User: The target is an acyl-CoA thioesterase from Cyanophyceae, possibly just one domain of it: MKKENCVKNENFLVCVHTDSIPLRPNDFDWSLQLNNSVFLELLETGRWNWCLANNMDLRYHHLVGVVVRIEIDYIKPVYWDPLASLQVSTELEKIEKYSLYLQQTIEDICGVVIAKAKLRLALFDKERRTPVAINLEELQQLGTK

The starting minibinder is: HREDDDDEYSRVFRVTVDLGGDTYPVEIEFIADDDGRFRRVEIRAIGFAFDADRVAIELLRKLRN

The predicted pose of the binder on its target:
Amino acid sequence: MKKENCVKNENFLVCVHTDSIPLRPNDFDWSLQLNNSVFLELLETGRWNWCLANNMDLRYHHLVGVVVRIEIDYIKPVYWDPLASLQVSTELEKIEKYSLYLQQTIEDICGVVIAKAKLRLALFDKERRTPVAINLEELQQLGTK
Amino acid sequence: HREDDDDEYSRVFRVTVDLGGDTYPVEIEFIADDDGRFRRVEIRAIGFAFDADRVAIELLRKLRN
């Protein structure tokens, strides 16, 4: 049983989010191992769901989060299993004025770590084409509208 | 320090992504073991913030490991 981790202050609450994502036959290469690109796709899904779970759904706004840096460690290979799912966890590491730092972990159903990633994201205003200072309270207010 | 990861090697690629008519450079560093399996990948945007994630996914898909 996994504890839920949250970052909280007077203005916002942001918690870890974990997804169970089923794997598809197309996700594997001819050696029956999970393609390295799919690890990034799983992480991307996890980040979207982390945003939704934390009330930061910005799909209908002029603001967009963009990944400016990813570091991923491929710790264990994954072999094809038609019933396999992986657990993707996403959590806030820290916030700077113009950068949001996330940590992500991919585990198998038994909790064995498959991959770990650290990401740096920037918030961008599509209309002005400029970076925007990170304010989680504002993002959560926008996401609830 | 012969027991460090010295027998891994890295390659760096600079890739240009076309997003809406603008091009954005990305630097991608791959670290692989002796079998050619990736142990670590670092991807970063060069210059302006843009979605380096999608570029890295497409490139890795074409490399097919």

Which site are we looking at?

Advisor: It spans the target's strand from Gly65 to Tyr74, the helix from Asn36 to Arg47, and nearby loops and strands. The starting binder, our first template, has no reliable placement there, so none of its contacts can be assigned. All structures and effects here come from computer prediction rather than measurement.

User: The first round puts arginine in place of binder Val41, on the third strand, and asparagine in place of Arg64, on the helix. Summarise the consequence.

Advisor: Reduced predicted binding. The variant has no settled position either, so contacts offer no explanation.

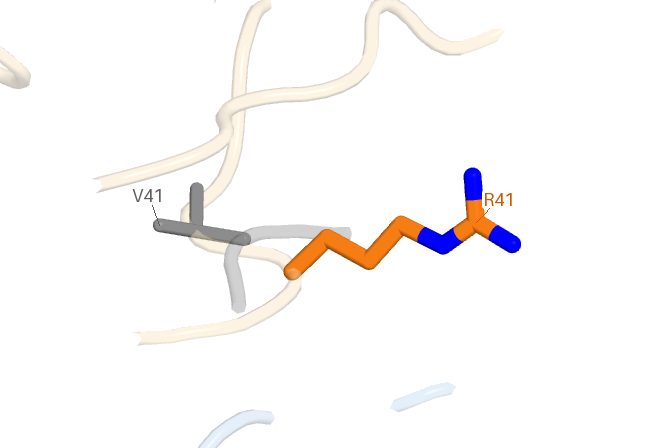
Arginine in place of Val41, with the old binder overlaid on the new pose and no target residue near enough to draw; close-ups show old side chains gray, new ones orange and target residues blue. Here and below, any dashes link polar atoms that lie close in one sampled model; a bond that most other predictions lack is treated as absent in the text.

User: How does glutamate in place of loop Arg37, with isoleucine in place of helix Leu60, compare with the template?

Advisor: It is predicted to bind more weakly, and its placement remains uncertain.

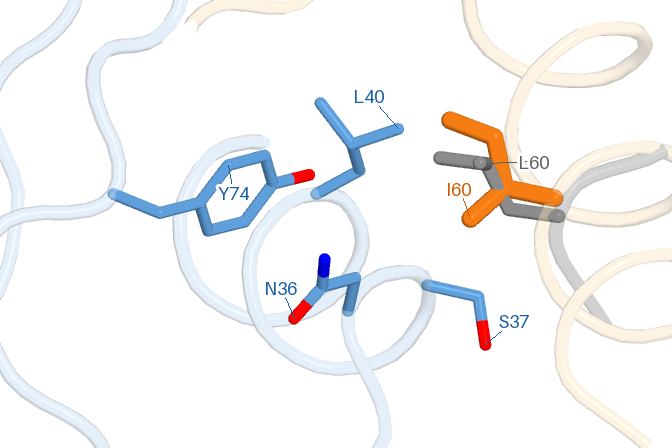
Isoleucine in place of Leu60, with target Asn36, Ser37, Leu40 and Tyr74.

User: Does histidine in place of strand Arg39, with aspartate in place of terminal Asn65, enhance binding?

Advisor: No, it reduces predicted binding. The binder becomes more negative, but no dependable interface links that to the result.

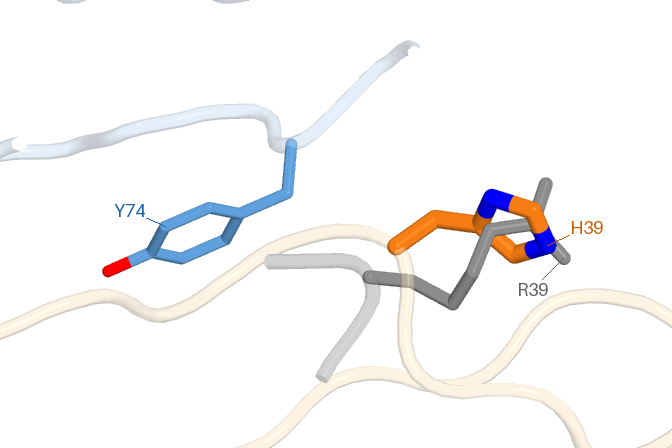
Histidine in place of Arg39, with target Tyr74.

User: What's the outcome of methionine in place of strand Ile43 and tyrosine in place of helix Ile57?

Advisor: A predicted reduction. Both β-branched side chains are gone, and the binder is still unplaced.

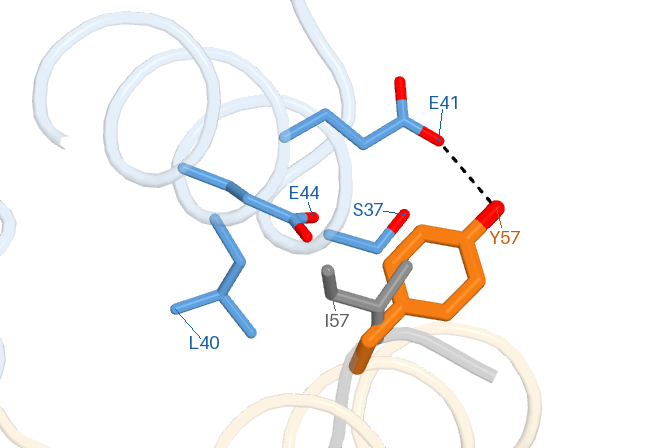
Tyrosine in place of Ile57, with target Ser37, Leu40, Glu41 and Glu44.

User: Does valine in place of Asp22, on the second strand, impair binding when paired with glutamate in place of Arg37?

Advisor: Yes, predicted binding is impaired, with no clear pose. Glu37 has now fared poorly twice, though never alone.

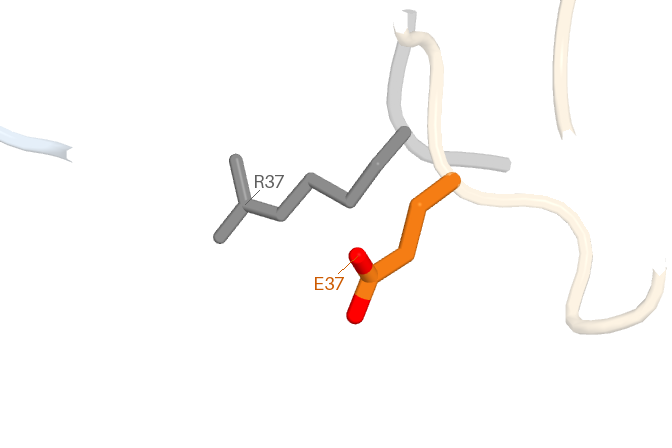
Glutamate in place of Arg37, with the old binder overlaid on the new pose and no target residue within drawing range.

User: Summarise the effect of tyrosines in place of loop Phe38 and helix Ile57.

Advisor: Reduced binding is expected. The added hydroxyls have no identifiable partners, as the docking stays unresolved.

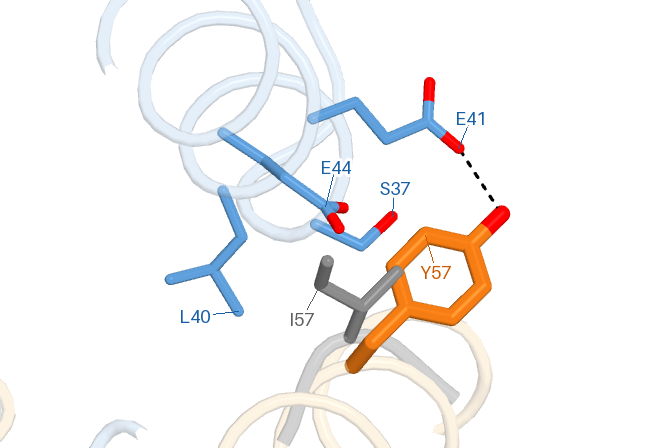
Tyrosine in place of Ile57, beside target Ser37, Leu40, Glu41 and Glu44.

User: How does the binder fare with tryptophan in place of Arg37 and alanine in place of Arg39?

Advisor: It binds more weakly than the template in the model. Two positive charges go, and no trustworthy pose emerges.

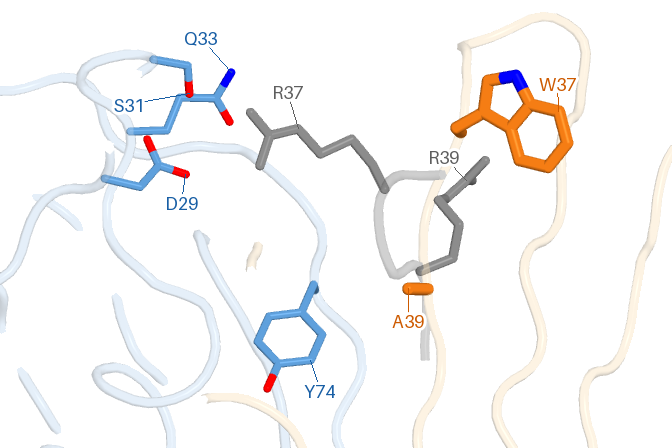
Tryptophan in place of Arg37 and alanine in place of Arg39, with target Asp29, Ser31, Gln33 and Tyr74.

User: Does tyrosine in place of loop Ala49, with tryptophan in place of Ile57, enhance binding?

Advisor: No, computed binding falls, again without a firm placement. Every aromatic tried at 57 has been in a weaker variant, always with a second change.

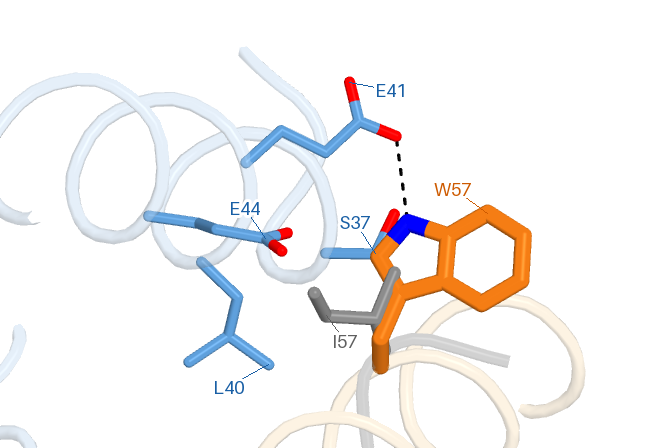
Tryptophan in place of Ile57, with target Ser37, Leu40, Glu41 and Glu44.

User: What comes of tyrosine in place of Arg37, proline in place of Arg39, valine in place of Ile43 and glutamine in place of Asn65?

Advisor: A predicted reduction, with the pose undetermined. Proline lacks a backbone NH and may disturb the strand, but it is one change among four.

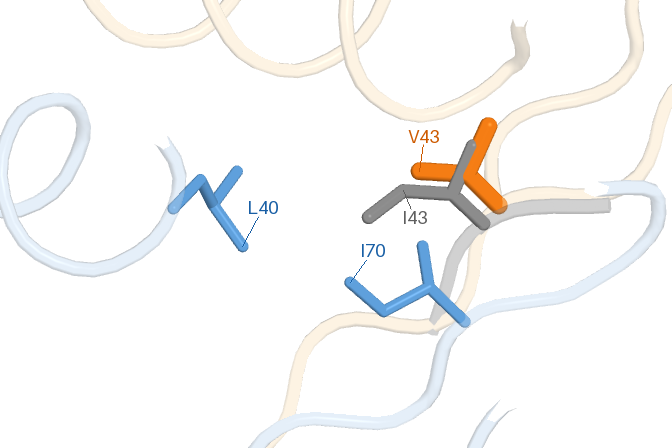
Valine in place of Ile43, with target Leu40 and Ile70.

User: Does alanine in place of strand Glu42, with glutamine in place of Asn65, impair binding?

Advisor: No, it greatly improves predicted binding, and this becomes the template. The binder now docks convincingly, its third strand pairing with the target's strand through backbone hydrogen bonds. Ala42 rests against target Glu71, while Gln65 grazes target Asp29, Gln33, Leu34 and Asn36. Removing a glutamate that would face Glu71 plausibly relieves repulsion, although neither change is tested alone.

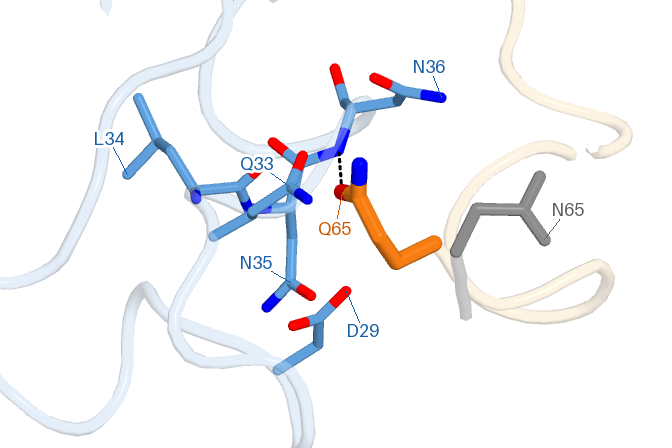
Glutamine in place of Asn65, with target Asp29, Gln33, Leu34, Asn35 and Asn36.

User: Next come leucine in place of Arg37, tryptophan in place of Phe38 and leucine in place of Ile43. Arg37 brushes target Gln33, Phe38 lies against target Tyr74, and Ile43 pairs its backbone with target Ile70. Summarise the consequence.

Advisor: Sharply reduced predicted binding, and the defined pose is lost. Tryptophan may be too bulky beside Tyr74, or leucine may suit the strand less than isoleucine does; the effects can't be separated.

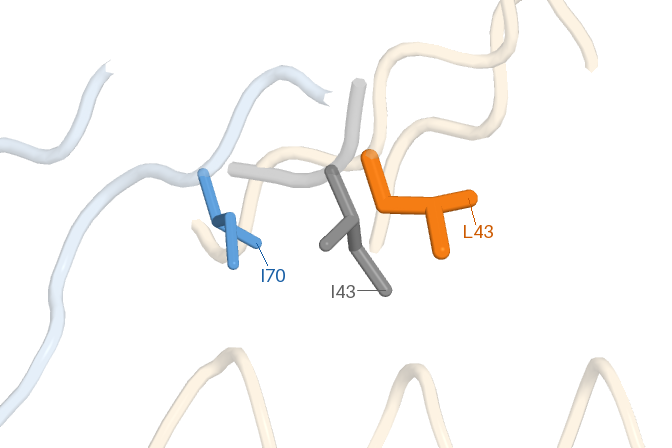
Leucine in place of Ile43, with target Ile70.

User: Now leucine in place of Phe38, glutamate in place of Arg44 and serine in place of helix Asp53. Phe38 contacts target Tyr74, and Arg44 leans on target Arg69. Asp53 touches target Val67 and forms a salt bridge with target Arg47, but sits near target Glu44. How does the variant compare?

Advisor: It is predicted to bind more tightly, and all three changes carry forward. Leu38 contacts target Asn36 as well as Tyr74. Glu44 of the binder forms salt bridges with target Arg69 and Arg120. Ser53 hydrogen-bonds to Arg47 and still touches Val67, though binder Leu60 loses contact with target Leu40. Better charge matching is the likely reason, since two like-charge encounters disappear.

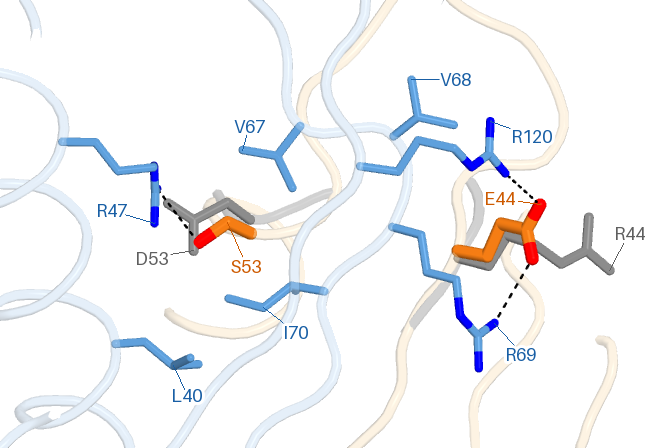
Serine in place of Asp53 and glutamate in place of Arg44, with target Arg47, Val67, Arg69 and Arg120.

User: Take isoleucine in place of Val41, leucine in place of Ser53, isoleucine in place of Arg54 and methionine in place of Ala56. Val41 pairs with target Ile72 and touches target Tyr74, Ser53 bonds to target Arg47, Arg54 bridges to target Glu44, and Ala56 skims target Leu40. Does this enhance binding?

Advisor: No, predicted binding drops steeply and the placement becomes unreliable. Larger side chains at 53 and 56 may crowd the helix off the target, and two polar partners are removed too.

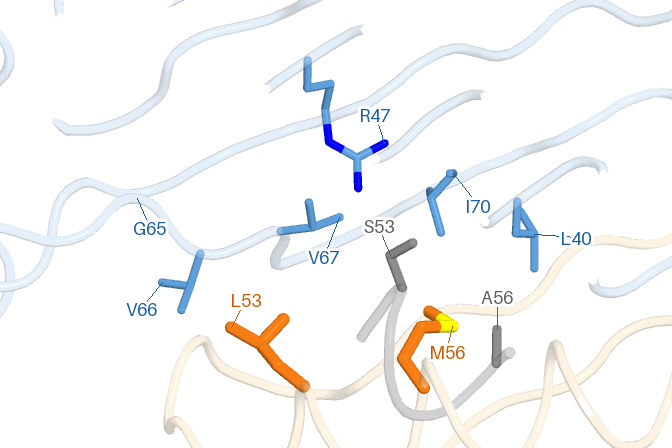
Leucine in place of Ser53 and methionine in place of Ala56, overlaid on the earlier pose, with target Leu40, Arg47, Val67 and Ile70.

User: What about glutamate in place of Arg39, aspartate in place of Ala42, lysine in place of Arg54 and asparagine in place of Leu60? In that order, the old residues pair with target Tyr74, touch target Glu71, bridge to target Glu44 and nestle against target Asn36 and Ser37.

Advisor: A large predicted reduction, with no credible pose. Asp42 would return an acid beside Glu71, and Asn60 gives up nonpolar packing. Either could contribute.

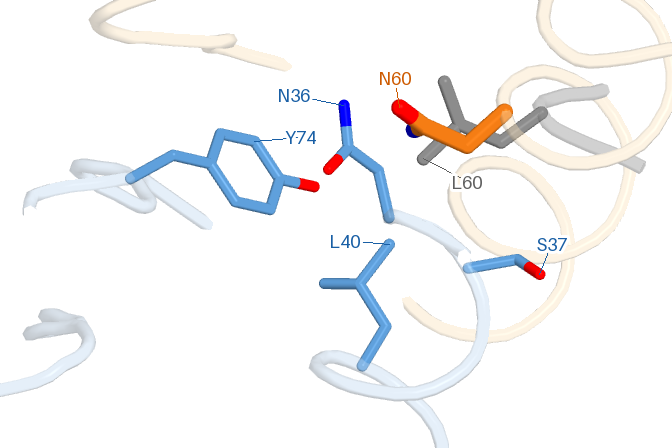
Asparagine in place of Leu60, with target Asn36, Ser37, Leu40 and Tyr74.

User: Arg37 now hydrogen-bonds to target Gln33, and Arg54 still bridges to target Glu44. Does tyrosine in place of each impair binding?

Advisor: No; predicted binding is left about the same, and the template stays. Tyr37 only grazes Gln33 and Tyr54 has no lasting contact, while binder Arg64 gains a hydrogen bond to target Asn35. The two replaced arginines seem dispensable, unless that gain masks their loss.

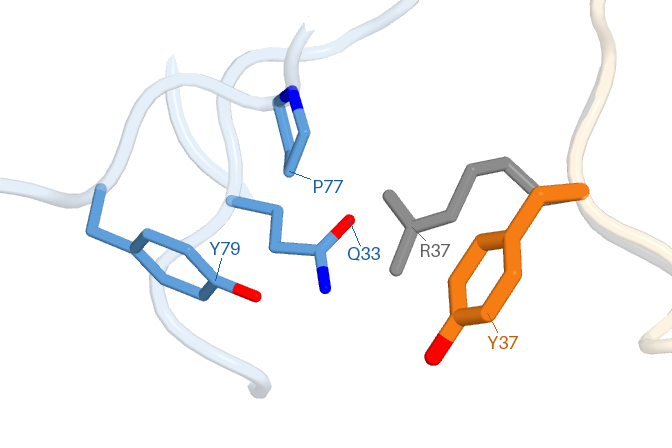
Tyrosine in place of Arg37, with target Gln33, Pro77 and Tyr79.

User: Consider lysine in place of Arg39, isoleucine in place of Val41, leucine in place of Ile46 and phenylalanine in place of Ala49. Arg39 pairs with target Tyr74, Val41 pairs with target Ile72 and touches Tyr74, and the two loop residues make no consistent contact. Summarise the effect.

Advisor: Enhanced predicted binding, making this the template. Lys39 and Ile41 keep the backbone bonds, though Ile41 loses the Tyr74 contact, and Leu46 stays uninvolved. Phe49 settles against target Phe124 and Arg129. Binder Asp51 also gains contact with target Val66, and Arg64 bonds to target Asn35. The new aromatic packing is a plausible contributor, but it isn't isolated, and Tyr49 did not rescue the undocked starting binder.

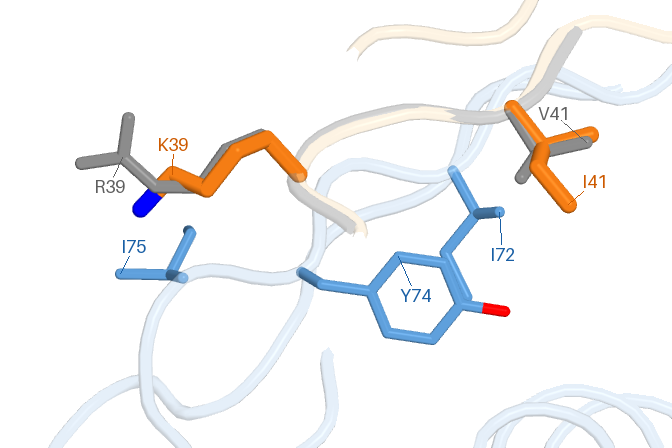
Isoleucine in place of Val41 and lysine in place of Arg39, with target Ile72, Tyr74 and Ile75.

User: Try glutamate in place of Phe13, alanine in place of Ile43, lysine in place of Arg54 and glycine in place of Arg64. Phe13, on the first strand, has no regular contact; the others engage target Ile70, Glu44 and Asn35 respectively. How does it compare?

Advisor: It is expected to bind about as the template does, so the changes aren't kept. Ala43 retains the backbone bond and Lys54 the salt bridge, while Glu13 and Gly64 make no stable contact. Binder Ala42 leaves target Glu71, and Ser53 loses its bond to target Arg47 but touches Ile70. Binder Gln65 gains hydrogen bonds to target Asn36, so gains and losses may cancel.

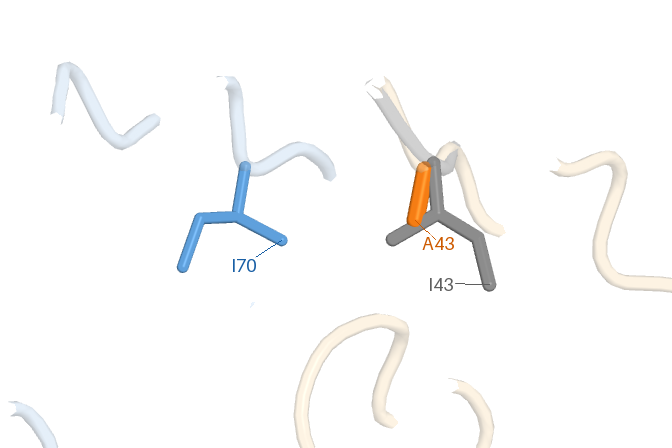
Alanine in place of Ile43, with target Ile70.

User: Which design is best overall?

Advisor: The one from the round introducing Phe49, confidently docked and predicted to bind far better than the start: HREDDDDEYSRVFRVTVDLGGDTYPVEIEFIADDDGRLKRIAIEALGFFFDASRVAIELLRKLRQ

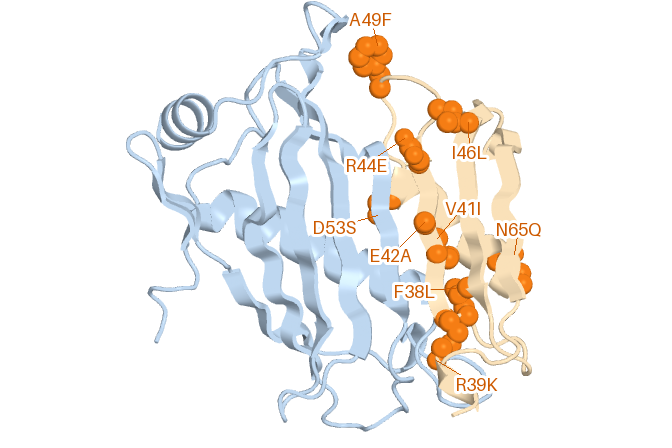
The final complex, with the target pale blue, the binder pale orange and side chains that differ from the start as orange spheres.

User: What does this target want from a binder?

Advisor: The predictions favor strand pairing, with binder positions 39, 41, 43 and 45 hydrogen-bonding through the backbone to target Tyr74, Ile72, Ile70 and Val68, and binder Asp51 and Ala52 bonding to the backbone of target Val67. Along the strand, they favor matched charges: arginine at 40 for target Glu71 and Asp73, a small neutral residue at 42, and glutamate at 44 for target Arg69 and Arg120. Leucine at 38 and phenylalanine at 49 pack at either end.

On the helix, they favor small residues at 53 and 56, aliphatic Ile57 and Leu60 against the target's helix, and Arg61 opposite target Glu41. Positions 37, 54 and 64 look more tolerant. They argue against an acid at 42, bulk at 38, 53 or 56, and a polar residue at 60, though each of these warnings rests on changes made in combination.